The target is the DUF3775 domain-containing protein from Tateyamaria. The binder is an antibody Fv, with a heavy chain (HC) and a light chain (LC), and residues are numbered straight along each chain.

Target sequence: MELEIDRGILAQVVLMGRELDRAEPELRPVIERLGRDEQAELVAIMWIGRGAFDASDWAEARATAEAEATTPCADYVLGTPHFTDHIESGLDALGISIRDDEEALLR

Starting design: VH: EVQLQESGPSLVKPSQTLSLTCSVTGDSISSNIWSWIRKFPGNKLEYMGYISRRGGASYHPSLKSRISITRDTSKNQHYLQLSSVTTEDTATYYCANVNLQYWGEGTLVTVSA VL: DIVLTQSPATLSVTPGDSVSLSCRASQSVSSIVHWYQQKSHESPRLLIKYSSKLVSGIPSRFSGSGSGTDFTLSINSVETEDFGMYFCQQAYFQPVTFGGGTKLEIK

Modelled complex:
């Protein structure tokens, strides 16, 4: 499965999000700089991991996230409890690994 | 096939802690997100909270001072504890998966002196 | 918390009638509204997910529509097994919230 959003960005969001109280000033711009289609994918991945959508409904989740124009993506994602767990769970459900990207960032 | 079953006491005295177990079969509890919901007399449903795949819990704000959701992956069970109960906590308690597709049968808990 | 207001509270009909049940959210919840049926002494049963997607195994006389704040569950030609409680639920914002229910009963 191919995404518009870069796997390195997903790894960055997950790793920095685990230390959000320290990392938010650096993480928020990363999300805000994403294009609209990339932000929609980030939200859809989080929704699948949170159980708002089944993974088999990826196309519907992505389309719903693209149609939602009134909630700033960074505010929504960073304000969601356990959003890093949800992103990881969503990626796992979609069969997408970011392990190599996470390891690269931890060096 | 995923199946859920609640268990615990059906009668709890005011000021005590309500403790319930959800036993899961057909899936590993560490590979999913699990929820507790209660239904009050009069048919009002309340989503109480969930436990994430990594073991972090999120709670309804009105309950967060007295609720705990935990799990034991070796027993494939997750647990609800609700402290300092009153008669207003009388309800049927359900466990469910995160998208509320699979529900337990529910267990009525009465809080009475 | 997002308040979901269901109307009417009670709907009395004869089998064969077609009905619509309303659910209104206190603010936009996108299309992330689900509908449940609960008969006496049973656990809730999911009927419709994401406002309009019929769950596998649910009769096609059930349908859903709406986005944003206004949502509708429709039953075309009510059957005797359809009597019971109906709840809407939003999963866009945390905490997840339910409507107060509509009781569908025989006239």
């Amino acid at each position: 499965m191919e995404l518009e959003i870069d796997r390195g960005i997903l790894a960055q969001v997950v790793l920095m999000g685990r230390e959000l109280d320290r990392a938010e000033p650096e993480l928020r711009p990363v999300i805000e700089r994403l294009g609209r289609d990339e932000q929609a994918e980030l939200v859809a991945i989080m929704w699948i991991g949170r159980g708002a959508f089944d993974a088999s409904d990826w196309a519907e989740a992505r389309a719903t996230a693209e149609a939602e124009a009134t909630t700033p993506c960074a505010d929504y994602v960073l304000g969601t409890p356990h959003f890093t767990d949800h992103i990881e769970s969503g990626l796992d459900a979609l069969g997408i690994s970011i392990r190599d990207d996470e390891e690269a960032l931890l060096r | 096939e995923v199946q859920l079953q609640e268990s615990g006491p059906s009668l709890v005295k005011p000021s005590q802690t309500l403790s319930l177990t959800c036993s899961v079969t057909g899936d590993s509890i560490s590979s999913n997100i699990w929820s507790w919901i209660r239904k009050f007399p009069g048919n009002k449903l309340e989503y109480m909270g969930y436990i994430s795949r990594r073991g972090g819990a999120s709670y309804h704000p009105s309950l967060k001072s007295r609720i705990s959701i935990t799990r034991d992956t070796s027993k494939n069970q997750h647990y609800l504890q609700l402290s300092s109960v009153t008669t207003e906590d009388t309800a049927t308690y359900y466990c469910a998966n995160v998208n509320l597709q699979y529900w337990g049968e529910g267990t009525l808990v009465t809080v009475s002196a | 918390d997002i308040v979901l207001t269901q109307s009417p509270a009670t709907l009395s009909v004869t089998p064969g009638d077609s009905v619509s049940l309303s659910c209104r959210a206190s603010q936009s919840v996108s299309s992330i509204v689900h509908w449940y049926q609960q008969k006496s002494h049973e656990s809730p049963r999911l009927l419709i997910k994401y406002s309009s997607k019929l769950v596998s195994g649910i009769p096609s006389r059930f349908s859903g529509s709406g986005s944003g704040t206004d949502f509708t569950l429709s039953i075309n030609s009510v059957e005797t097994e359809d009597f019971g409680m109906y709840f809407c639920q939003q999963a866009y914002f945390q905490p997840v919230t339910f409507g107060g229910g509509t009781k569908l009963e025989i006239k």

No one has measured how tightly any of these designs binds; the structures and the verdicts on binding are all computed.

In the starting model, the two chains share a surface built from helices and the loops between them. HC Y50 hydrogen-bonds to the target's H86 and to the backbone of its P81, while HC R54 forms salt bridges with the target's D85 and E88. HC N99 hydrogen-bonds to the target's D54. On the other side, LC I32 and LC Y92 rest against the target's W47, and LC Y92 also meets its Y76. LC Y50 contacts the target's F53, D54 and D57, and LC K49 and LC K53 bring positive charge to its acidic loop.

Each design below is compared with the running best, which at first is this starting design. A substitution is carried forward only when its design becomes the new running best.

## HC position 54

Q: R54K swaps one positively charged side chain for another in HC CDR2. The arginine packs against the target's D85 and forms salt bridges with D85 and E88, but also lies near the like-charged R18. What does lysine do here?

A: The substitution is predicted to be harmless, with affinity about level, and the running best stays as it is. Lysine keeps the charge but holds no steady contact with the target in the model. The arginine's attraction to the acids may be partly offset by its closeness to R18.

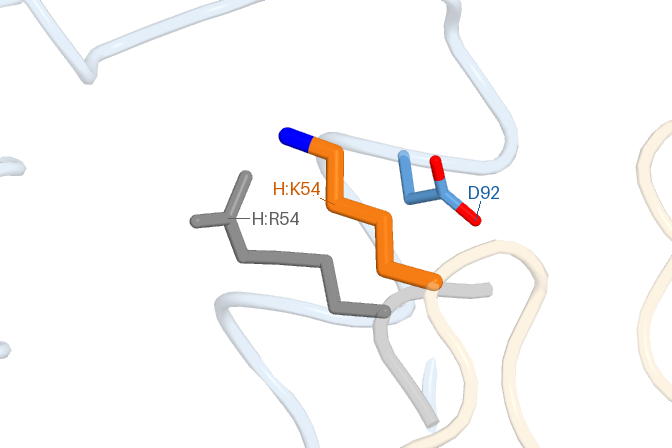
Close-up of HC R54K, with the old side chain in gray, the new one in orange and the target's D92 in blue. Only one of the repeated predictions is pictured each time, with dashes for its possible hydrogen bonds; the text goes by what most predictions agree on, which may be fewer bonds.

## HC position 54, without the charge

Q: R54S puts a small, neutral side chain at the same place. The arginine's contacts are again those with the target's D85 and E88, with R18 nearby. Does the charge matter?

A: Predicted binding is about the same, so the running best is unchanged. Serine makes no steady contact, and elsewhere HC Y50 loses its hydrogen bond to the backbone of P81 and LC Y50 its packing on E60. The prediction seems to place little weight on the arginine's salt bridges.

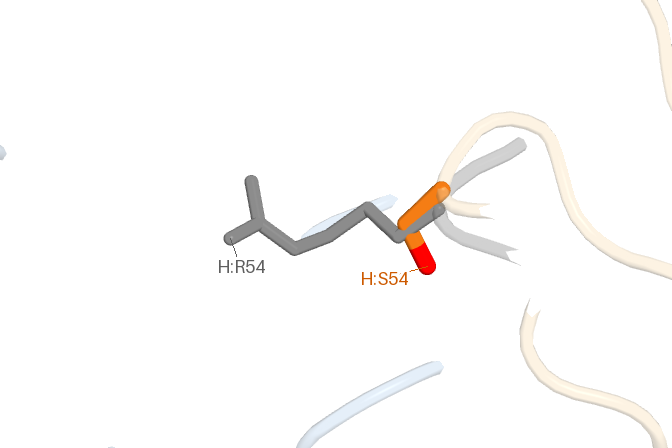
Close-up of HC R54S, with no target residue close enough to be drawn.

## HC position 52

Q: S52T, also in HC CDR2, adds a methyl group while keeping the hydroxyl. The serine hydrogen-bonds to the target's D85. What might the extra carbon bring?

A: Predicted affinity rises plainly, and this design becomes the running best, carrying T52 forward. Threonine keeps the hydrogen bond to D85 and adds packing on D85 and H82. Nearby, HC R53 gains a salt bridge with the target's D92, while HC I33 loses its packing on R50. The likely benefit is a little more nonpolar surface without giving up the polar contact.

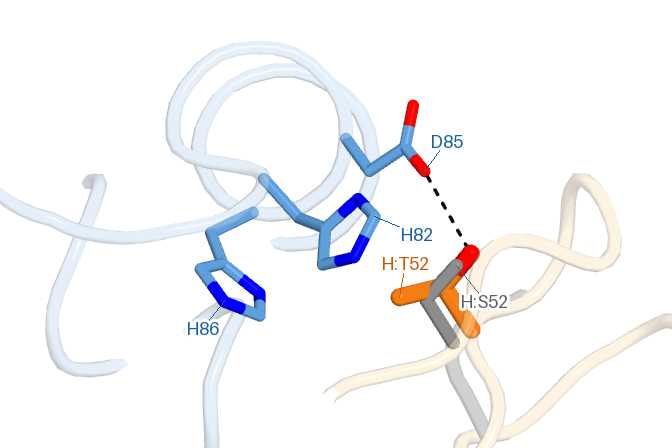
Close-up of HC S52T beside the target's H82, D85 and H86.

## LC position 28

Q: S28K places a long, positively charged side chain in LC CDR1. The serine only grazes the target's E68. Could lysine make better use of this edge?

A: The substitution is expected to hurt, by a plain margin, so serine stays in the running best. Lysine packs on the target's T70, and LC Y92 gains a hydrogen bond to T70, but LC S30 and LC Y92 both lose their packing on E68. HC R53 also loses a hydrogen bond to S89. Lysine gains no salt bridge with E68, and the contacts do not fully explain the result.

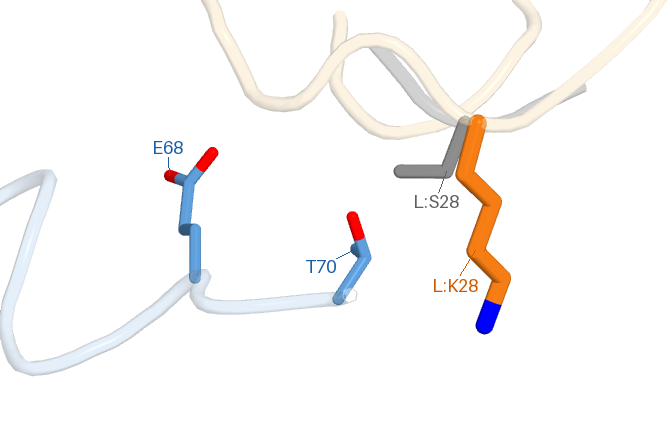
Close-up of LC S28K beside the target's E68 and T70.

## HC position 56 with LC positions 31 and 92

Q: Three substitutions arrive together: HC G56A, LC S31D and LC Y92D. The glycine brushes the target's H82 and the serine its T64. LC Y92, in CDR3, packs on W47, E68 and Y76, and its backbone hydrogen-bonds to R50 and Y76. How does the trio fare?

A: The predicted effect is strongly negative, and none of the three is carried forward. The model of this variant is too uncertain for its new contacts to be read. One plausible reason is that aspartate at LC 92 gives up an aromatic ring and puts negative charge near E68, but the trio cannot show which substitution does the damage.

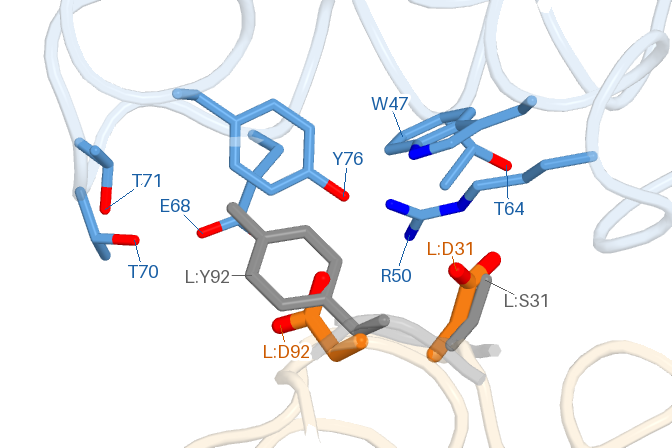
Close-up of LC Y92D and LC S31D beside the target's W47, R50, T64, E68, T70, T71 and Y76.

## LC positions 50 and 92

Q: Y50E and Y92W are both in LC. Y50 packs on the target's F53 and D57, and hydrogen-bonds to D57 and to the backbone of D54. Y92 has the contacts described in the previous design. What happens when one tyrosine becomes acidic and the other a larger aromatic?

A: Predicted binding is far weaker, and the running best keeps both tyrosines. The binder shifts in the model, and neither new side chain holds a steady contact. Glutamate would face the target's acidic D54 and D57, so charge repulsion is a likely contributor, though the share owed to tryptophan remains unknown.

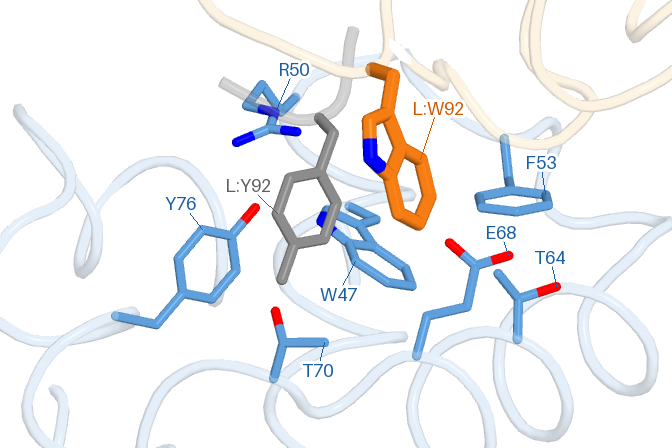
Close-up of LC Y92W beside the target's W47, R50, F53, T64, E68, T70 and Y76.

## HC position 33

Q: I33M exchanges one nonpolar side chain for a longer, more flexible one in HC CDR1. The isoleucine lightly touches the target's G49, R50 and H86. Does methionine gain a better hold?

A: It is predicted to make almost no difference, and isoleucine remains in the running best. Methionine packs on H86, but HC V98 loses packing on G51, LC Y92 loses packing on E68, and HC R53 loses its hydrogen bond to S89. Gains and losses may roughly cancel.

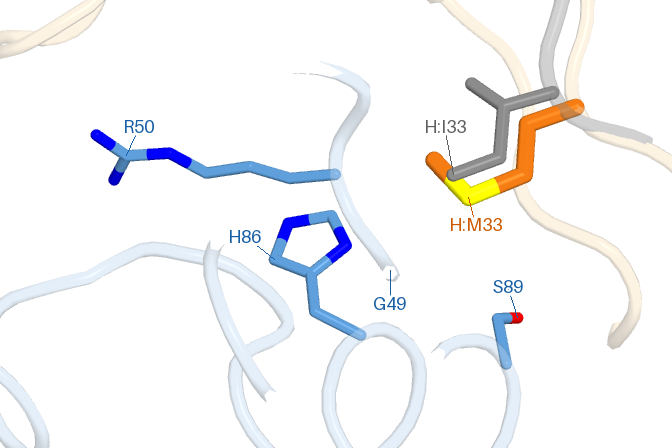
Close-up of HC I33M beside the target's G49, R50, H86 and S89.

## HC position 58

Q: S58R brings a large positive side chain to the end of HC CDR2. The serine just grazes the target's P81 and H82, with the acidic D85 close by. Is a new charge pair worth having here?

A: The substitution is predicted to be very harmful, and serine stays. The arginine does form a salt bridge with D85 and packs on H82. Yet HC T52 loses its hydrogen bond to D85 and its packing on H82, and HC Y50 loses its hydrogen bond to the backbone of P81. The bulky newcomer probably displaces contacts that suited the site better.

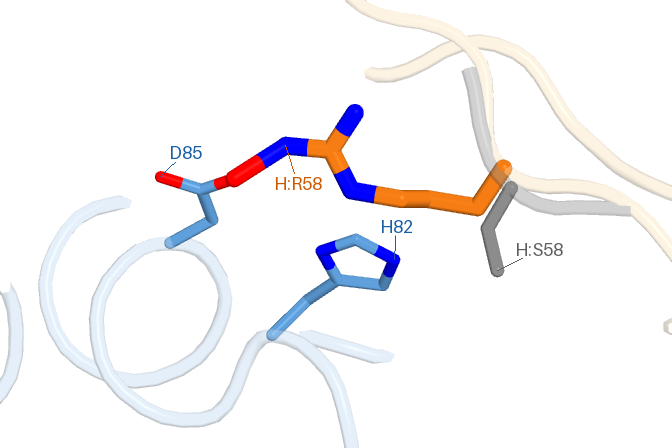
Close-up of HC S58R beside the target's H82 and D85.

## LC positions 32 and 94

Q: I32E and Q94Y change two LC loops. I32, in CDR1, packs on the target's W47 and F53, while Q94, in CDR3, skims R50, T80, P81 and H86. Can an acid and an aromatic serve here?

A: Predicted affinity falls sharply, so neither is kept. The glutamate forms a salt bridge with R50 and the tyrosine packs on P81, but the nonpolar contact with W47 and F53 is gone. HC N99 also loses its hydrogen bond to D54. Losing a nonpolar side chain beside two aromatic residues is a likely cost, although this pair alone cannot assign the blame.

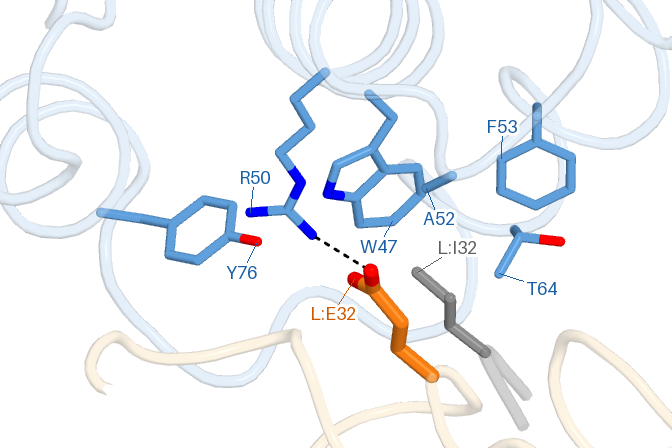
Close-up of LC I32E beside the target's W47, R50, A52, F53, T64 and Y76.

## HC position 33 with LC positions 30 and 94

Q: HC I33L, LC S30L and LC Q94E come as a set. HC I33 lightly touches the target's G49, R50 and H86, LC S30 packs on its E68, and LC Q94 skims R50, T80, P81 and H86. What do two leucines and a glutamate do?

A: The set is predicted to be helpful, by a plain margin, and all three substitutions join the running best. LC L30 packs on W47 and T64, LC E94 packs on P81, and HC L33 still makes only light contact. Leucine's nonpolar surface suits W47, which may help, but no single member of the set can claim the gain.

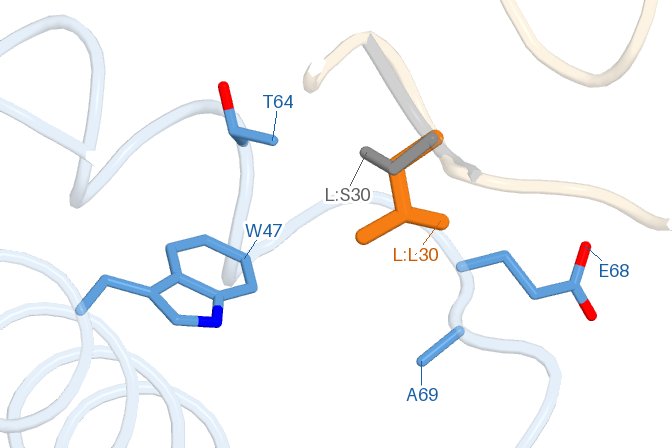
Close-up of LC S30L beside the target's W47, T64, E68 and A69.

## HC positions 50 and 54 with LC position 92

Q: HC Y50N, HC R54H and LC Y92V are combined. HC Y50 packs on and hydrogen-bonds to the target's H86. HC R54 pairs with D85 and E88 near R18, and LC Y92 packs on W47 and Y76, with backbone hydrogen bonds to R50 and Y76. Can smaller side chains do these jobs?

A: Predicted binding is plainly weaker, and the running best keeps all three original residues. The asparagine has no steady contact. The histidine packs on D85 and hydrogen-bonds to E88, while the valine keeps only the backbone hydrogen bonds. Losing two aromatic rings is a likely cost, but the separate effects cannot be untangled.

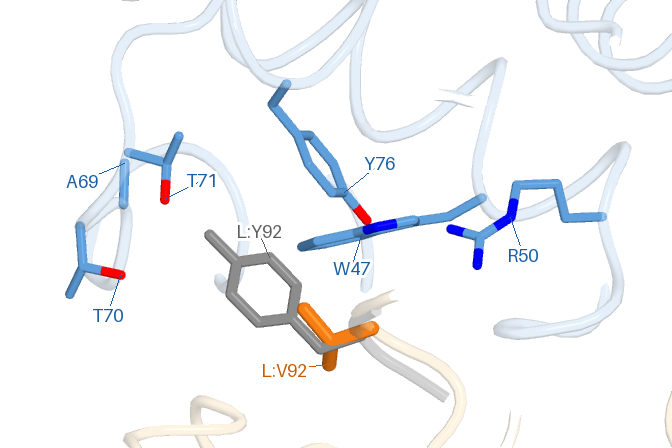
Close-up of LC Y92V beside the target's W47, R50, A69, T70, T71 and Y76.

## HC positions 53 and 98

Q: R53A trims a charged side chain in HC CDR2, and V98E adds one in HC CDR3. R53 packs on the target's S89 and D92 and forms a salt bridge with D92, whereas V98 only brushes R50 and G51. How does this exchange balance out?

A: The predicted effect is positive and plain, so A53 and E98 are both carried forward. The alanine barely reaches S89, and the D92 salt bridge is gone. E98 packs on G51, while HC L33 and LC E94 gain packing on R50. A negative charge near R50 may be favorable, but the model shows no salt bridge from E98, and the two effects cannot be separated.

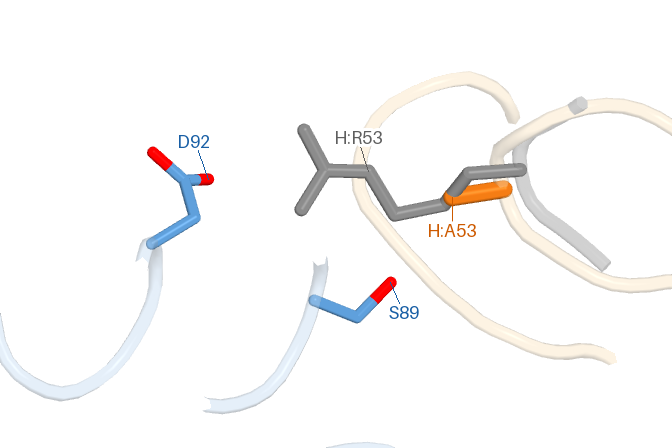
Close-up of HC R53A beside the target's S89 and D92.

## LC position 32

Q: I32E now stands alone, in the updated running best. The isoleucine packs on the target's W47, F53 and T64. What does the acid do by itself?

A: It is expected to hurt badly, and isoleucine stays. Glutamate keeps packing on F53 but loses W47 and T64, and this time no salt bridge with R50 appears. A charged side chain is probably a poor match for this largely nonpolar contact, and here no second substitution clouds the comparison.

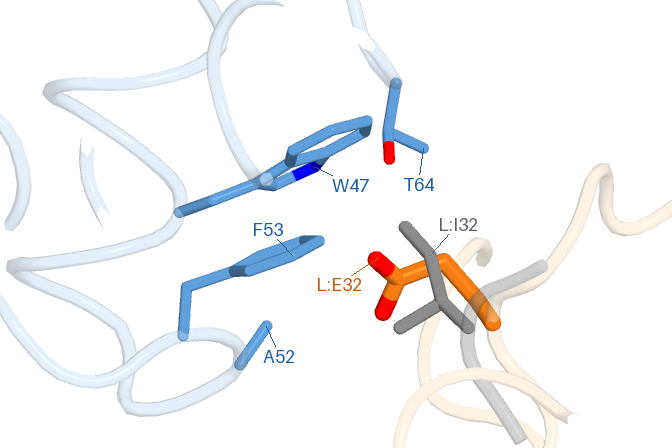
Close-up of LC I32E beside the target's W47, A52, F53 and T64.

## HC position 54 with LC position 91

Q: HC R54K returns, joined by LC A91T. In the running best, R54 packs on the target's D85 near R18, while LC A91, in CDR3, packs on A52 and makes a backbone hydrogen bond to R50. Does either position prove sensitive?

A: The pair is predicted to be harmless, with no clear gain, so the running best is retained. The lysine packs on D85 and E88, and the threonine preserves both of the alanine's contacts. Similar contacts before and after fit the level prediction.

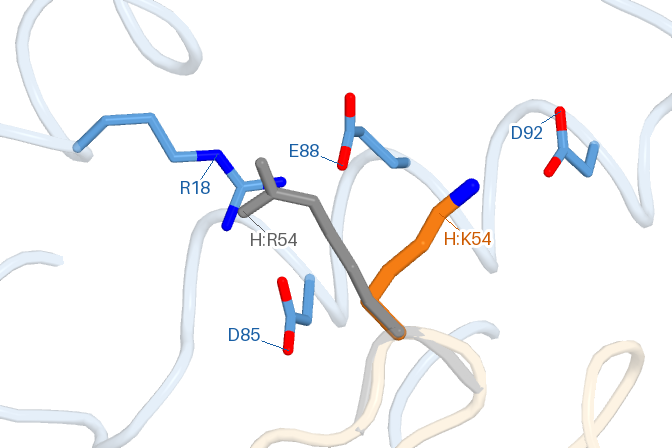
Close-up of HC R54K beside the target's R18, D85, E88 and D92.

## HC position 52 with LC position 30

Q: HC T52L and LC L30P alter two residues acquired along the way. T52 packs on the target's H82 and D85 and hydrogen-bonds to D85, and L30 packs on W47 and T64. What follows when the hydroxyl and the leucine both go?

A: Predicted affinity falls plainly, and neither substitution is adopted. HC L52 still packs on H82 and D85 but has lost the hydrogen bond. LC P30 packs on E68 instead of W47 and T64. Both losses may contribute, in proportions this pair cannot reveal.

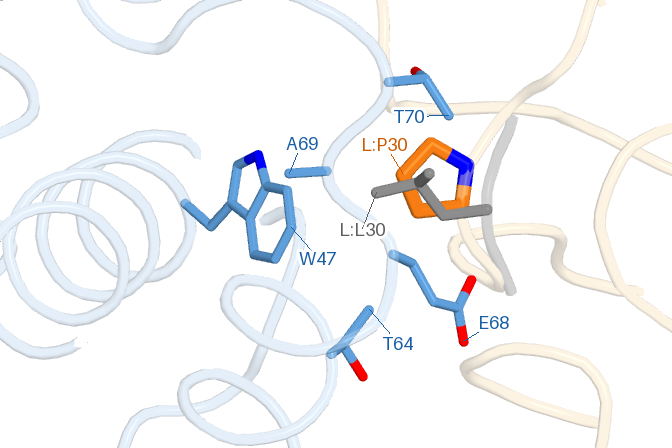
Close-up of LC L30P beside the target's W47, T64, E68, A69 and T70.

## The overall best

The overall best is the design that gained HC A53 and HC E98. It differs from the start by HC I33L, S52T, R53A and V98E, and by LC S30L and Q94E. Its predicted binding is far stronger than that of the starting design.

Final design: VH: EVQLQESGPSLVKPSQTLSLTCSVTGDSISSNLWSWIRKFPGNKLEYMGYITARGGASYHPSLKSRISITRDTSKNQHYLQLSSVTTEDTATYYCANENLQYWGEGTLVTVSA VL: DIVLTQSPATLSVTPGDSVSLSCRASQSVLSIVHWYQQKSHESPRLLIKYSSKLVSGIPSRFSGSGSGTDFTLSINSVETEDFGMYFCQQAYFEPVTFGGGTKLEIK

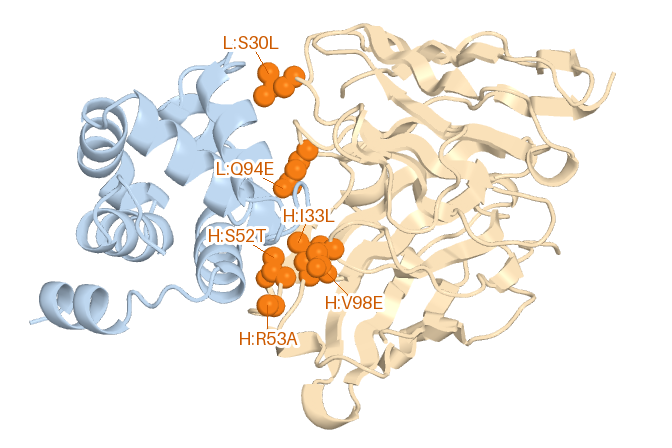
The whole final complex, with the target in pale blue, the binder in pale orange and the side chains that differ from the start as orange spheres.

## What this target wants from a binder

The predictions favor a nonpolar side chain at LC 32, against the target's W47, F53 and T64; glutamate there is very harmful even alone. Leucine at LC 30 extends that contact and belongs to a helpful set, though its own effect is not isolated. LC Y92 meets W47 and Y76. Aspartate, tryptophan and valine there all appear in harmful combinations, so keeping tyrosine is the cautious choice.

Around the target's D54, D57 and E60, the final model uses LC K49, LC K53 and the tyrosine at LC 50. An acid at LC 50 is best avoided, although it was tried only alongside another substitution. Near R50, glutamate at LC 94 forms a salt bridge in the final model, and E98 in HC may also suit the local charge; both arrived in helpful combinations.

Beside H82 and D85, HC 52 favors threonine, small but able to both pack and hydrogen-bond. HC Y50 reaches P81 and H86, and its only replacement, asparagine, came in a harmful trio. HC 58 should stay small, since arginine there is predicted to be very harmful despite its new salt bridge. Lysine at LC 28 is also unfavorable.

HC 54 is forgiving: lysine and serine are both predicted to be harmless. HC 33 accepts methionine without much change. The broader lesson is that a new contact, even a salt bridge, is expected to help only if it does not cost the binder better ones.